User: The target is the molybdopterin synthase sulfur carrier subunit from Oceanospirillales, and the binder is an antibody Fv.

Target: MKVLFFAQLRERLNCDSAELDIESPTLINTVREALIAQFPDHADLLKDGKALVAINQELINNEKATITAADEVAFFPPVTGG

Starting design: VH: QVQLVQSGAEVKKPGASVKVSCKASGYTSIDYTDHWVRQAPGQGLEWVGWIIDELNIIFYAQKFRGRVTMTRDTSISTAYMELSRLRSDDTAVYYCARYSLVYRPGEEYEFPWGRGTLVTVSS VL: QAVLTQPPSVSGAPGQRVTISCTGSSSILDDDSDVHWYQQLPGTAPKLLIYENDKRPSGVPDRFSGSKSGTSASLAITGLQAEDEADYYCQSFDTRDFIAVFGGGTQLTVL

Folding the sequences together gives this model.
Amino acid sequence: MKVLFFAQLRERLNCDSAELDIESPTLINTVREALIAQFPDHADLLKDGKALVAINQELINNEKATITAADEVAFFPPVTGG
Amino acid sequence: QVQLVQSGAEVKKPGASVKVSCKASGYTSIDYTDHWVRQAPGQGLEWVGWIIDELNIIFYAQKFRGRVTMTRDTSISTAYMELSRLRSDDTAVYYCARYSLVYRPGEEYEFPWGRGTLVTVSS
Amino acid sequence: QAVLTQPPSVSGAPGQRVTISCTGSSSILDDDSDVHWYQQLPGTAPKLLIYENDKRPSGVPDRFSGSKSGTSASLAITGLQAEDEADYYCQSFDTRDFIAVFGGGTQLTVL
């Protein structure tokens, strides 16, 4: 499955996206754990409480929310000072 | 350095609407969030909402949902906040602020604010 | 809704040190939170003073410093000057509700 990166996360990870070997449907926390495994030196940027998640341009705060094969998934940093 | 120039003061009656503009100049970053913050006379800062341009994601504080609309015209680098069904307790200075979502080595983190737009709601 | 709490006022004499506290629940202030501080001089817009807990923008004197530990953040001002008389706000982002949260503000008086 493909995950998009935006803003400072794109710059720090030096890529626009990652391809994960994960079957759909899956959970946000499963995707986050796979991203951290693929980018272990940047776990501090990708963990829950640091990287925000959008599914189909909607912010999602539930780590148990489901991602399907049709969904667009994006990770990005907090949107303002804090 | 980015400068944010806001529209002039407005006087409105209860029940009316107001639309405040915020024009950015001297800016080249494409990854930013526009924020709107208000301050009633003698009071603290209150967040109204924010918009991320690249993701087209908009979020309003719960207090303002159903009355506030945030929009942009990227062709003229201008953000707008419209507040409807005005009440006397909406009297405040309304600030725009722009948060860069990307900064690079050698670049300074900046969070410029406009000078504010006074909106007075009186009968 | 998350709340950041600041003392309503602090005061100090020229040359002294003052601190301004900012406290909140672990949902808004924890080890992963970034706290910003703003200075608002009378009749002006807020200006960024400290970002990401302890970093100073260019042009902010080093007598301003920030720190954060647990559910508490602090702004320290040393060598207090008359021009430091202003309102000071802390701010964080609530990643659960996707809102920016300001503290109630602290009025600093220089005696």
């Amino acid at each position: 499955m493909k995950v998009l990166f935006f803003a400072q996360l794109r710059e720090r990870l030096n890529c626009d996206s990652a391809e994960l070997d994960i079957e759909s449907p899956t959970l946000i926390n499963t995707v986050r754990e796979a991203l951290i495994a693929q980018f272990p030196d940047h776990a501090d940027l990708l963990k829950d409480g640091k990287a925000l998640v959008a599914i189909n341009q909607e912010l999602i705060n539930n780590e148990k929310a489901t991602i399907t094969a049709a969904d667009e998934v994006a990770f990005f940093p907090p949107v303002t000072g804090g | 350095q980015v400068q944010l120039v806001q529209s002039g003061a407005e006087v409105k009656k209860p029940g009316a609407s107001v639309k405040v503009s915020c024009k950015a100049s001297g800016y080249t970053s494409i990854d930013y969030t526009d924020h709107w913050v208000r301050q009633a006379p003698g009071q603290g800062l209150e967040w109204v909402g924010w918009i991320i341009d690249e993701l087209n994601i908009i979020f309003y504080a719960q207090k303002f949902r159903g009355r506030v609309t945030m929009t942009r015209d990227t062709s003229i680098s201008t953000a707008y906040m419209e507040l409807s069904r005005l009440r006397s307790d909406d009297t405040a200075v309304y600030y725009c602020a722009r948060y860069s979502l990307v900064y690079r080595p050698g670049e300074e983190y900046e969070f410029p604010w406009g000078r504010g737009t006074l909106v007075t709601v009186s009968s | 809704q998350a709340v950041l709490t600041q003392p309503p006022s602090v005061s100090g004499a020229p040359g002294q040190r003052v601190t301004i506290s900012c406290t909140g629940s672990s949902s808004i202030l924890d080890d992963d939170s970034d706290v910003h501080w703003y200075q608002q001089l009378p009749g002006t817009a807020p200006k960024l003073l400290i970002y990401e807990n302890d970093k100073r923008p260019s042009g902010v004197p080093d007598r301003f410093s920030g720190s954060k530990s647990g559910t508490s953040a602090s702004l320290a001002i040393t060598g207090l000057q008359a021009e430091d008389e202003a309102d000071y706000y802390c701010q964080s982002f609530d990643t659960r509700d996707f809102i920016a949260v300001f503290g109630g503000g602290t009025q600093l008086t220089v005696l």

What is the site like?

Expert: It combines a hydrophobic patch (Phe6, Leu52, Leu59, Phe76), the tail from Pro78 to Gly82, and charged residues including Arg10, Glu11 and Lys47. Structures and outcomes here all come from a prediction model, with nothing measured in a lab.

Binder residues are marked HC (heavy chain) or LC (light chain) and numbered sequentially along each chain; unmarked residues are the target's. The starting design is the current lead until something beats it.

User: What does HC T33F/V102Y/R104A do?

Expert: Predicted binding is weaker. In the current lead, HC Thr33 hydrogen-bonds to the Val79 backbone, HC Val102 rests against Ala7 and Glu11, and HC Arg104 pairs with Glu11. The variant has no reliable pose, so crowding and the missing charge are only possible causes.

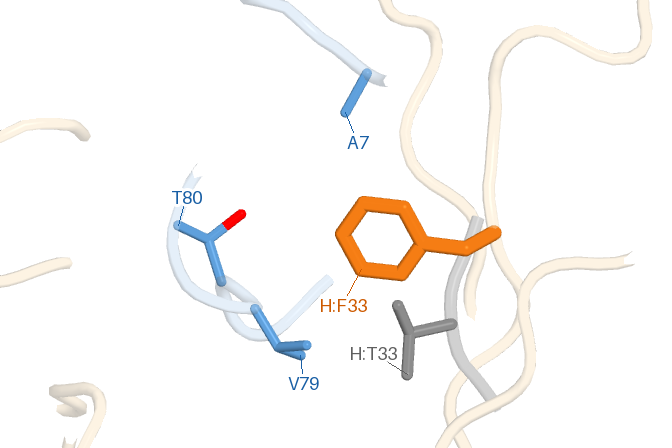
HC T33F near Ala7, Val79 and Thr80, with the old side chain gray, the new one orange and the target blue. Here and below, any dashes link polar atoms that lie close in one sampled model; the text goes by what most predictions agree on, which may be fewer bonds.

User: And LC Q91N/S92Y/F98I?

Expert: This is computed to be unfavorable. LC Phe98 covers Leu59, Ile60 and Asn61, whereas the smaller isoleucine misses Ile60. The other two positions hardly reach the target, though HC His35 loses its hydrogen bond to Val79.

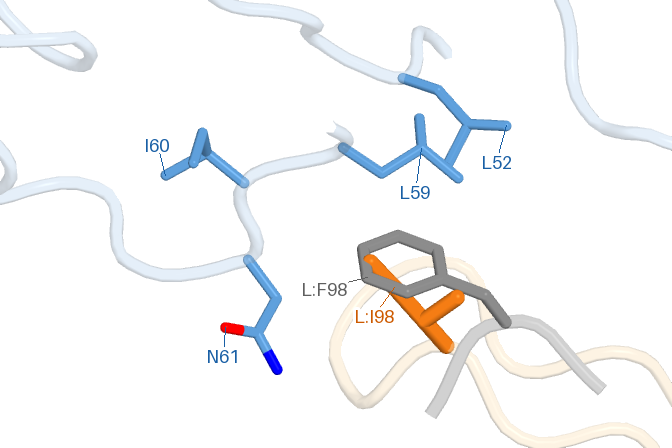
LC F98I beside Leu59, Ile60 and Asn61.

User: How about HC D31L/L101D with LC D34A?

Expert: Binding is predicted to weaken, and the pose is uncertain. The edits remove HC Asp31's salt bridge to Arg10 and put a charge where HC Leu101 meets nonpolar Ala7 and Val79, both plausibly costly.

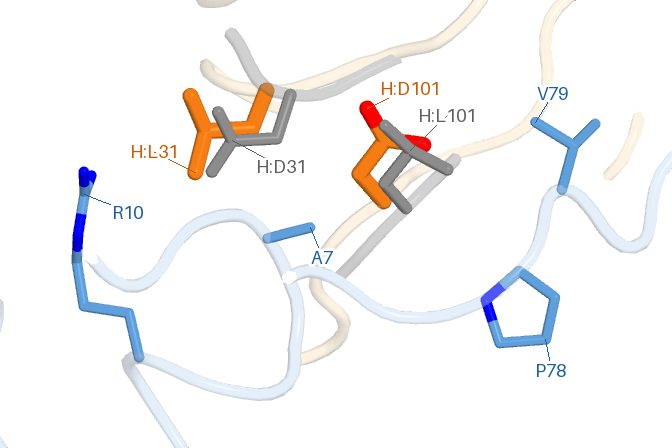
HC D31L/L101D with Ala7, Arg10 and Val79.

User: What about HC L55D/L101T/Y103H?

Expert: Predicted binding is much weaker. HC Leu55 lies against Phe6 and Phe76, and HC Leu101 against Ala7 and Val79. Shorter, polar replacements probably suit these greasy surfaces poorly, although no dependable pose confirms it.

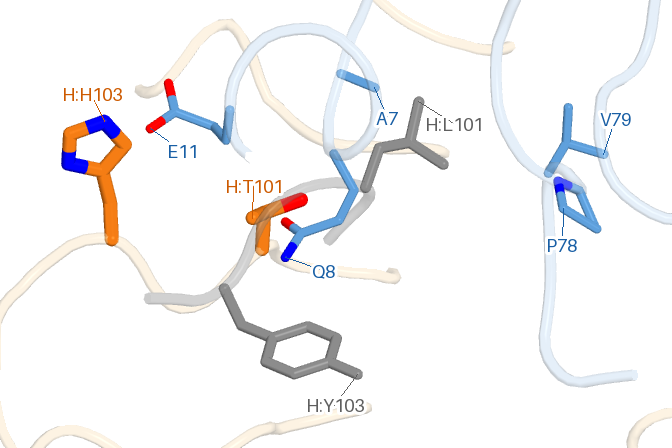
HC L101T/Y103H laid onto the earlier design's pose, near Ala7, Gln8 and Val79.

User: And HC W50F/I57L with LC D32E?

Expert: The set is computed to be unfavorable. HC Trp50 and HC Ile57 both contact Leu59, while LC Asp32 pairs with Lys47. The chemistry is largely conserved, suggesting that shape matters, but the new contacts are unresolved.

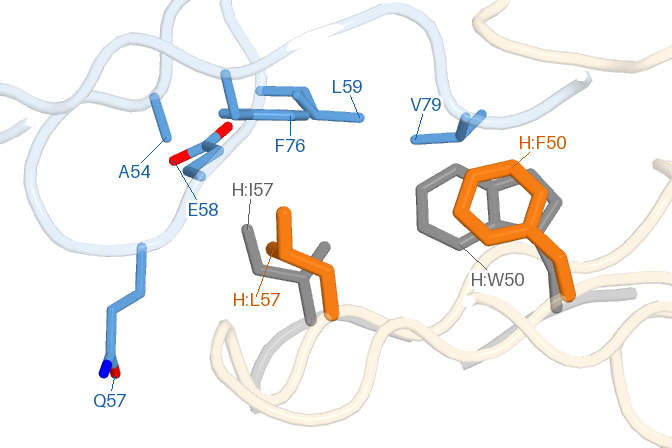
HC W50F/I57L around Gln57, Leu59 and Val79.

User: What happens with HC L55D/Y99G and LC F98Y?

Expert: Predicted binding is far weaker, with no trustworthy pose. Aspartate again replaces the leucine facing Phe6 and Phe76, glycine removes a ring that meets Val79 and Thr80, and LC Tyr98 adds a hydroxyl. Any of these could contribute.

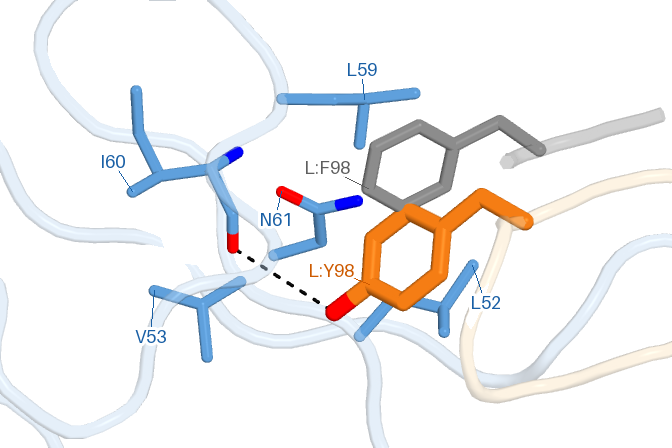
LC F98Y near Leu52, Leu59, Ile60 and Asn61.

User: And HC E54P/L101I/R104N?

Expert: These edits are computed to be unfavorable. They remove the salt bridges from HC Glu54 to Arg10 and HC Arg104 to Glu11. That may explain the result, though the variant's placement is unclear.

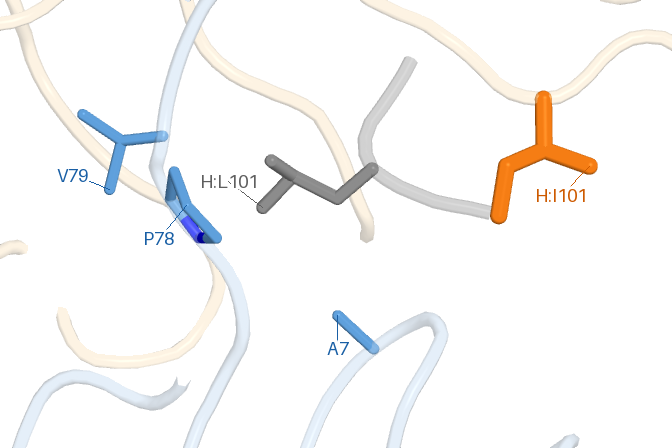
HC L101I laid onto the earlier design's pose, beside Ala7, Pro78 and Val79.

User: How does HC R104S with LC F93Y/F98L fare?

Expert: It is computed to be strongly unfavorable. Serine cannot keep the Glu11 salt bridge, and the LC edits alter rings lying against Val79 and Leu59. Without a reliable pose, poorer packing remains an inference.

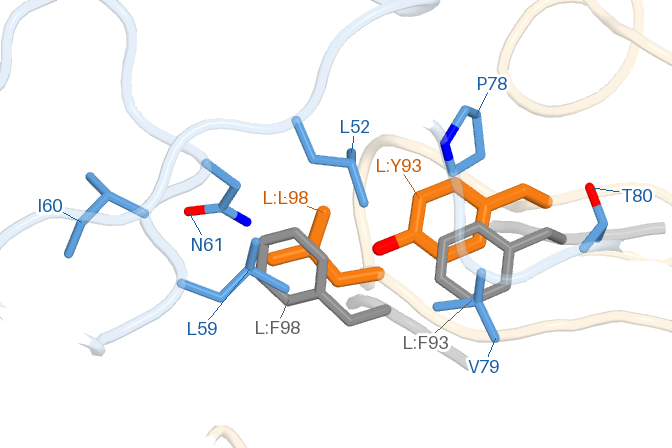
LC F93Y/F98L with Leu59, Asn61, Val79 and Thr80.

User: What about HC L101F/R104S/Y109R?

Expert: Much weaker binding is predicted, and the geometry is unsettled. Phenylalanine may be too bulky for HC Leu101's place by Ala7 and Val79, and Glu11 loses its partner. HC Tyr109 only grazes Gly81 in the current lead.

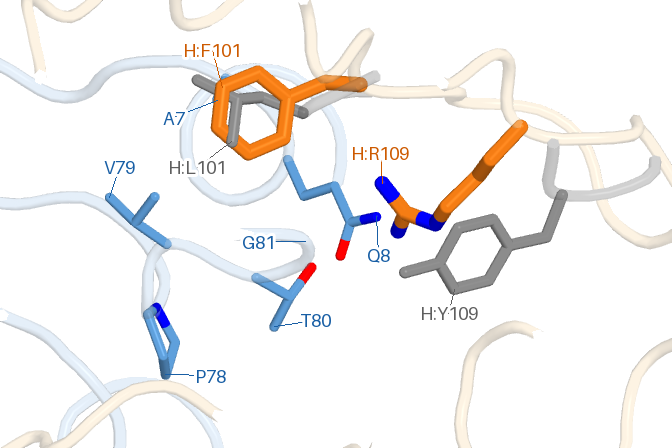
HC L101F/Y109R near Ala7, Val79 and Gly81.

User: And HC E54R/L55F/Y109F?

Expert: Predicted binding is weaker. Reversing HC Glu54's charge could turn attraction to Arg10 into repulsion, and HC Phe55 might crowd Phe6 and Phe76. The pose is too uncertain to tell.

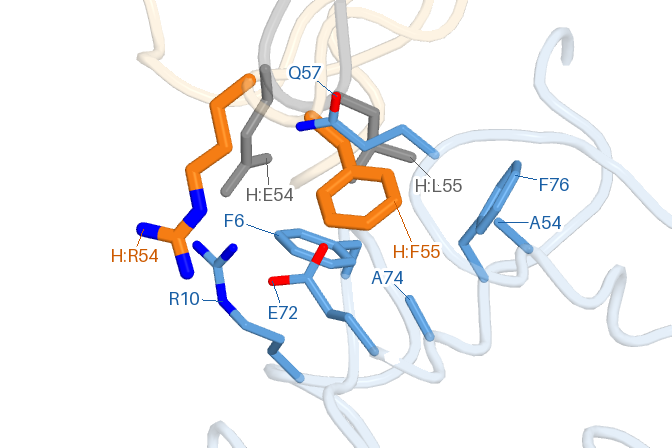
HC E54R/L55F beside Phe6, Arg10 and Phe76.

User: What does HC I52P/R104S/F111Y do?

Expert: It is computed to be highly unfavorable, with no clear pose. Proline replaces an isoleucine touching Val79 and may distort its loop, while the Glu11 salt bridge is again removed.

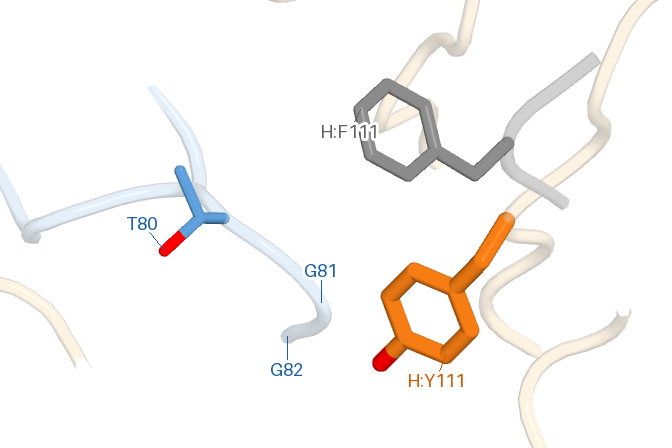
HC F111Y near Thr80, Gly81 and Gly82.

User: And HC L55E/Y99P with LC Q91Y?

Expert: Predicted binding is about unchanged, so the current lead stays. HC Glu55 keeps contact with Phe6 and Phe76, though near the like-charged Glu72. HC Pro99 gives up most of tyrosine's tail contact. New packing, LC Tyr91 on Gly81 and HC Ile52 on Phe76, may compensate.

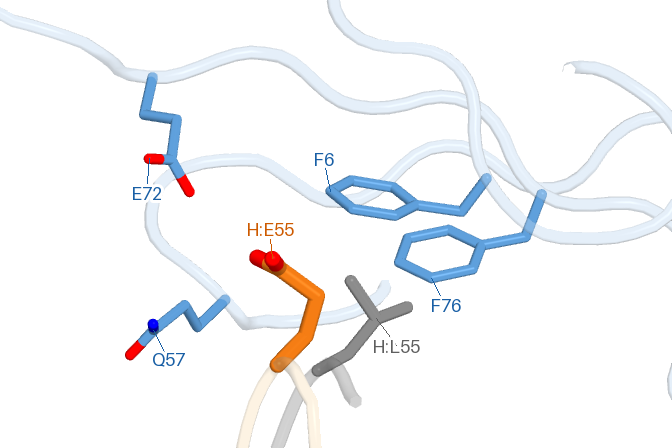
HC L55E among Phe6, Glu72 and Phe76.

User: How about HC I57L/Y103T/E110D?

Expert: The design is computed to be unfavorable. HC Leu57 adds Phe76 contact and LC Glu52 gains bonds to Gln8 and Arg12. However, HC Thr103 loses the backbone hydrogen bond to Gln8, and packing on Ala7, Ile60 and Thr80 thins, perhaps outweighing those gains.

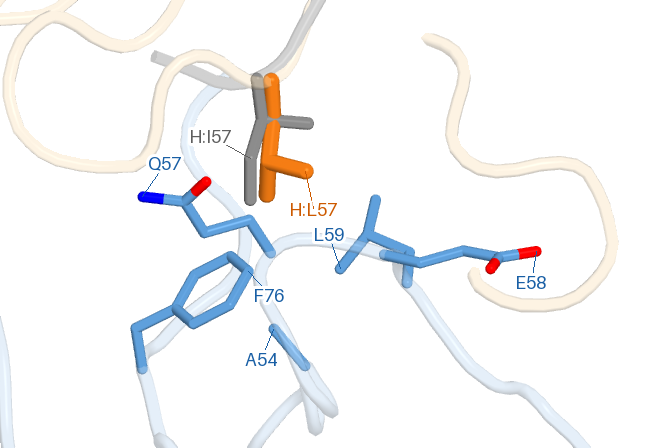
HC I57L with Gln57, Leu59 and Phe76.

User: And HC L55M/V102L/R104Y?

Expert: Weaker binding is predicted. HC Met55 trades Phe76 for Gln57 and Ala74, and HC Tyr104 offers Glu11 a hydrogen bond in place of a salt bridge. HC Leu102 adds Gln8 contact, apparently too little to compensate.

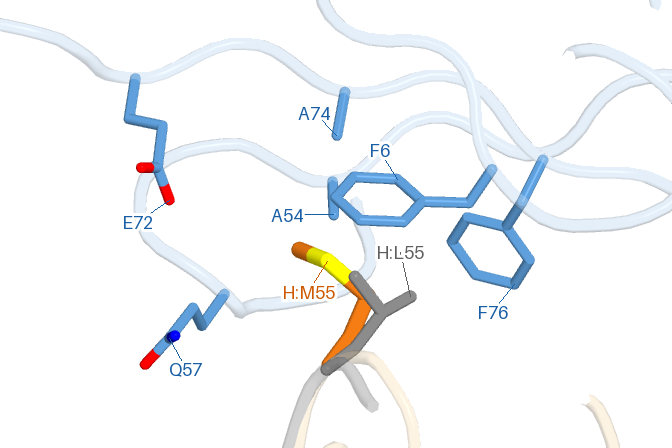
HC L55M near Phe6, Gln57, Ala74 and Phe76.

User: What about HC T33S/Y103I with LC A100T?

Expert: Predicted binding is much stronger, and this becomes the current lead. HC Ser33 and HC Ile103 retain the hydrogen bonds to Val79 and Gln8, and LC Thr100, like alanine, only brushes Thr80. Elsewhere, HC His35 gains packing on Val79, HC Ile52 reaches Phe76, and LC Phe93 trades Thr80 for Pro78. The interface may settle more snugly, but the contacts don't fully explain the gain or single out an edit.

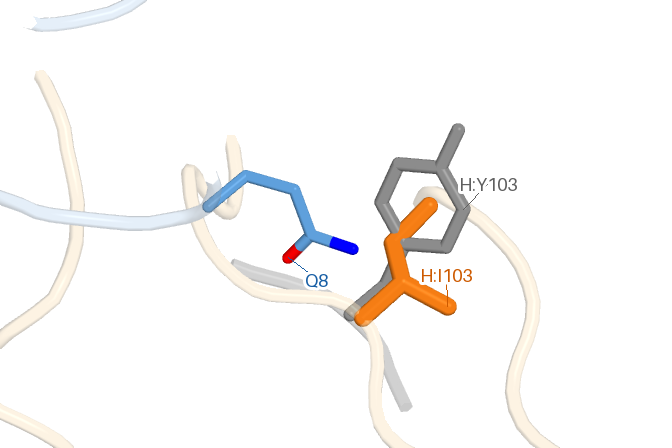
HC Y103I beside Gln8.

User: And HC I30K/D34L with LC R96K?

Expert: This is computed to be favorable, so all three edits join the current lead. Neither HC position steadily touches the target, and LC Lys96 keeps the backbone hydrogen bond to Asn61. Direct contacts leave the gain unexplained; an effect on loop shape is possible.

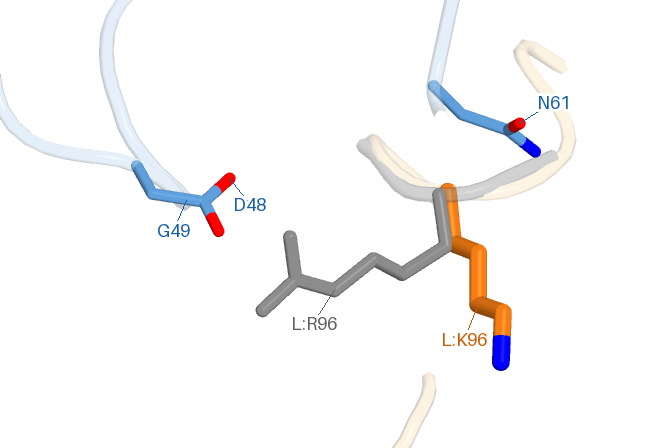
LC R96K near Asp48, Gly49 and Asn61.

User: How does HC S33D/I57L with LC S92R fare?

Expert: Predicted binding is far weaker. HC Asp33 loses serine's hydrogen bond and packing with Val79, HC Leu57 misses Gln57, and LC Arg92 makes no lasting contact. HC Leu101 also loses Ala7 and Val79. A charge beside the tail may be disruptive, though that edit isn't isolated.

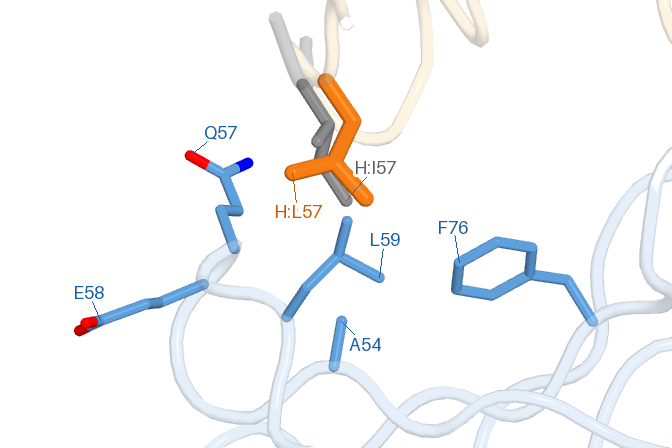
HC I57L beside Gln57, Leu59 and Phe76.

User: And HC E110D with LC T95P/D97N?

Expert: The effect is computed to be roughly neutral, and the edits are not kept. LC Pro95 contacts Gly49 instead of Leu52 and Pro78, possibly an even trade. The other positions have little or no target contact either way.

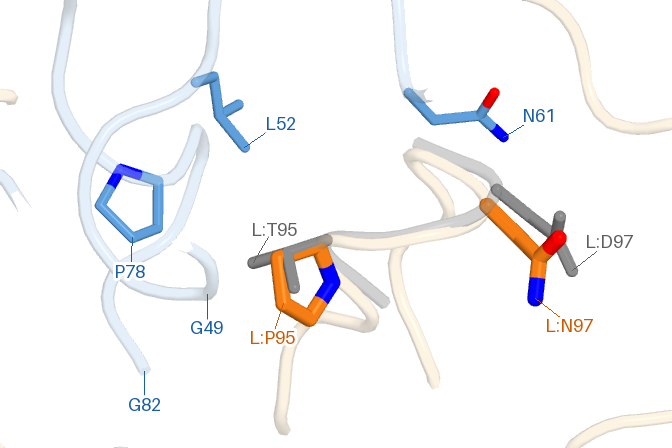
LC T95P/D97N near Gly49, Leu52, Asn61 and Pro78.

User: Which design is best overall?

Expert: The one carrying HC I30K/T33S/D34L/Y103I and LC R96K/A100T. Its predicted binding is much stronger than the starting design's, and its interface is modelled with confidence.

Final design: VH: QVQLVQSGAEVKKPGASVKVSCKASGYTSKDYSLHWVRQAPGQGLEWVGWIIDELNIIFYAQKFRGRVTMTRDTSISTAYMELSRLRSDDTAVYYCARYSLVIRPGEEYEFPWGRGTLVTVSS VL: QAVLTQPPSVSGAPGQRVTISCTGSSSILDDDSDVHWYQQLPGTAPKLLIYENDKRPSGVPDRFSGSKSGTSASLAITGLQAEDEADYYCQSFDTKDFITVFGGGTQLTVL

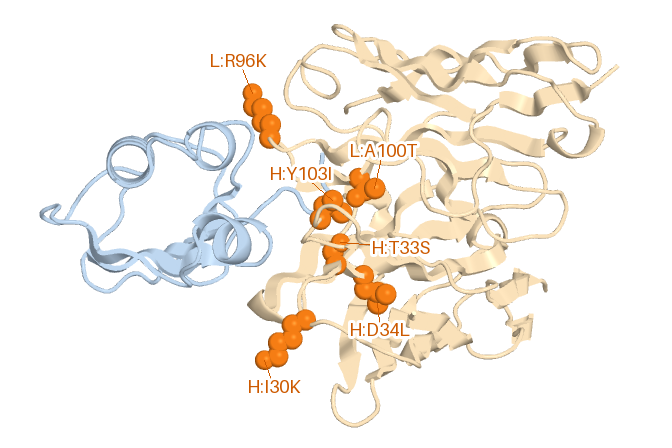
The final complex, with the target pale blue, the binder pale orange and side chains that differ from the start as orange spheres.

User: What does this target want from a binder?

Expert: The predictions favor a hydrophobic center: HC Trp50, HC Ile52 and HC Leu101 around Val79, HC Leu55 and HC Ile57 against Phe76, and the rings of LC Phe93 and LC Phe98 over the tail and Leu59. Small hydroxyl-bearing residues fit beside the tail, with HC Ser33 bonding to Val79 and LC Thr100 meeting Thr80. Around this center, they favor complementary charges: HC Asp31 and HC Glu54 for Arg10, HC Arg104 for Glu11, and LC Asp32 for Lys47.

Because the edits come in groups, single-position lessons are inferences. Still, every design replacing HC Leu101, HC Arg104 or LC Phe98 has weaker predicted binding. The predictions favor keeping those residues and avoiding aspartate at HC positions 33 and 55, although glutamate at 55 is tolerated in one combination.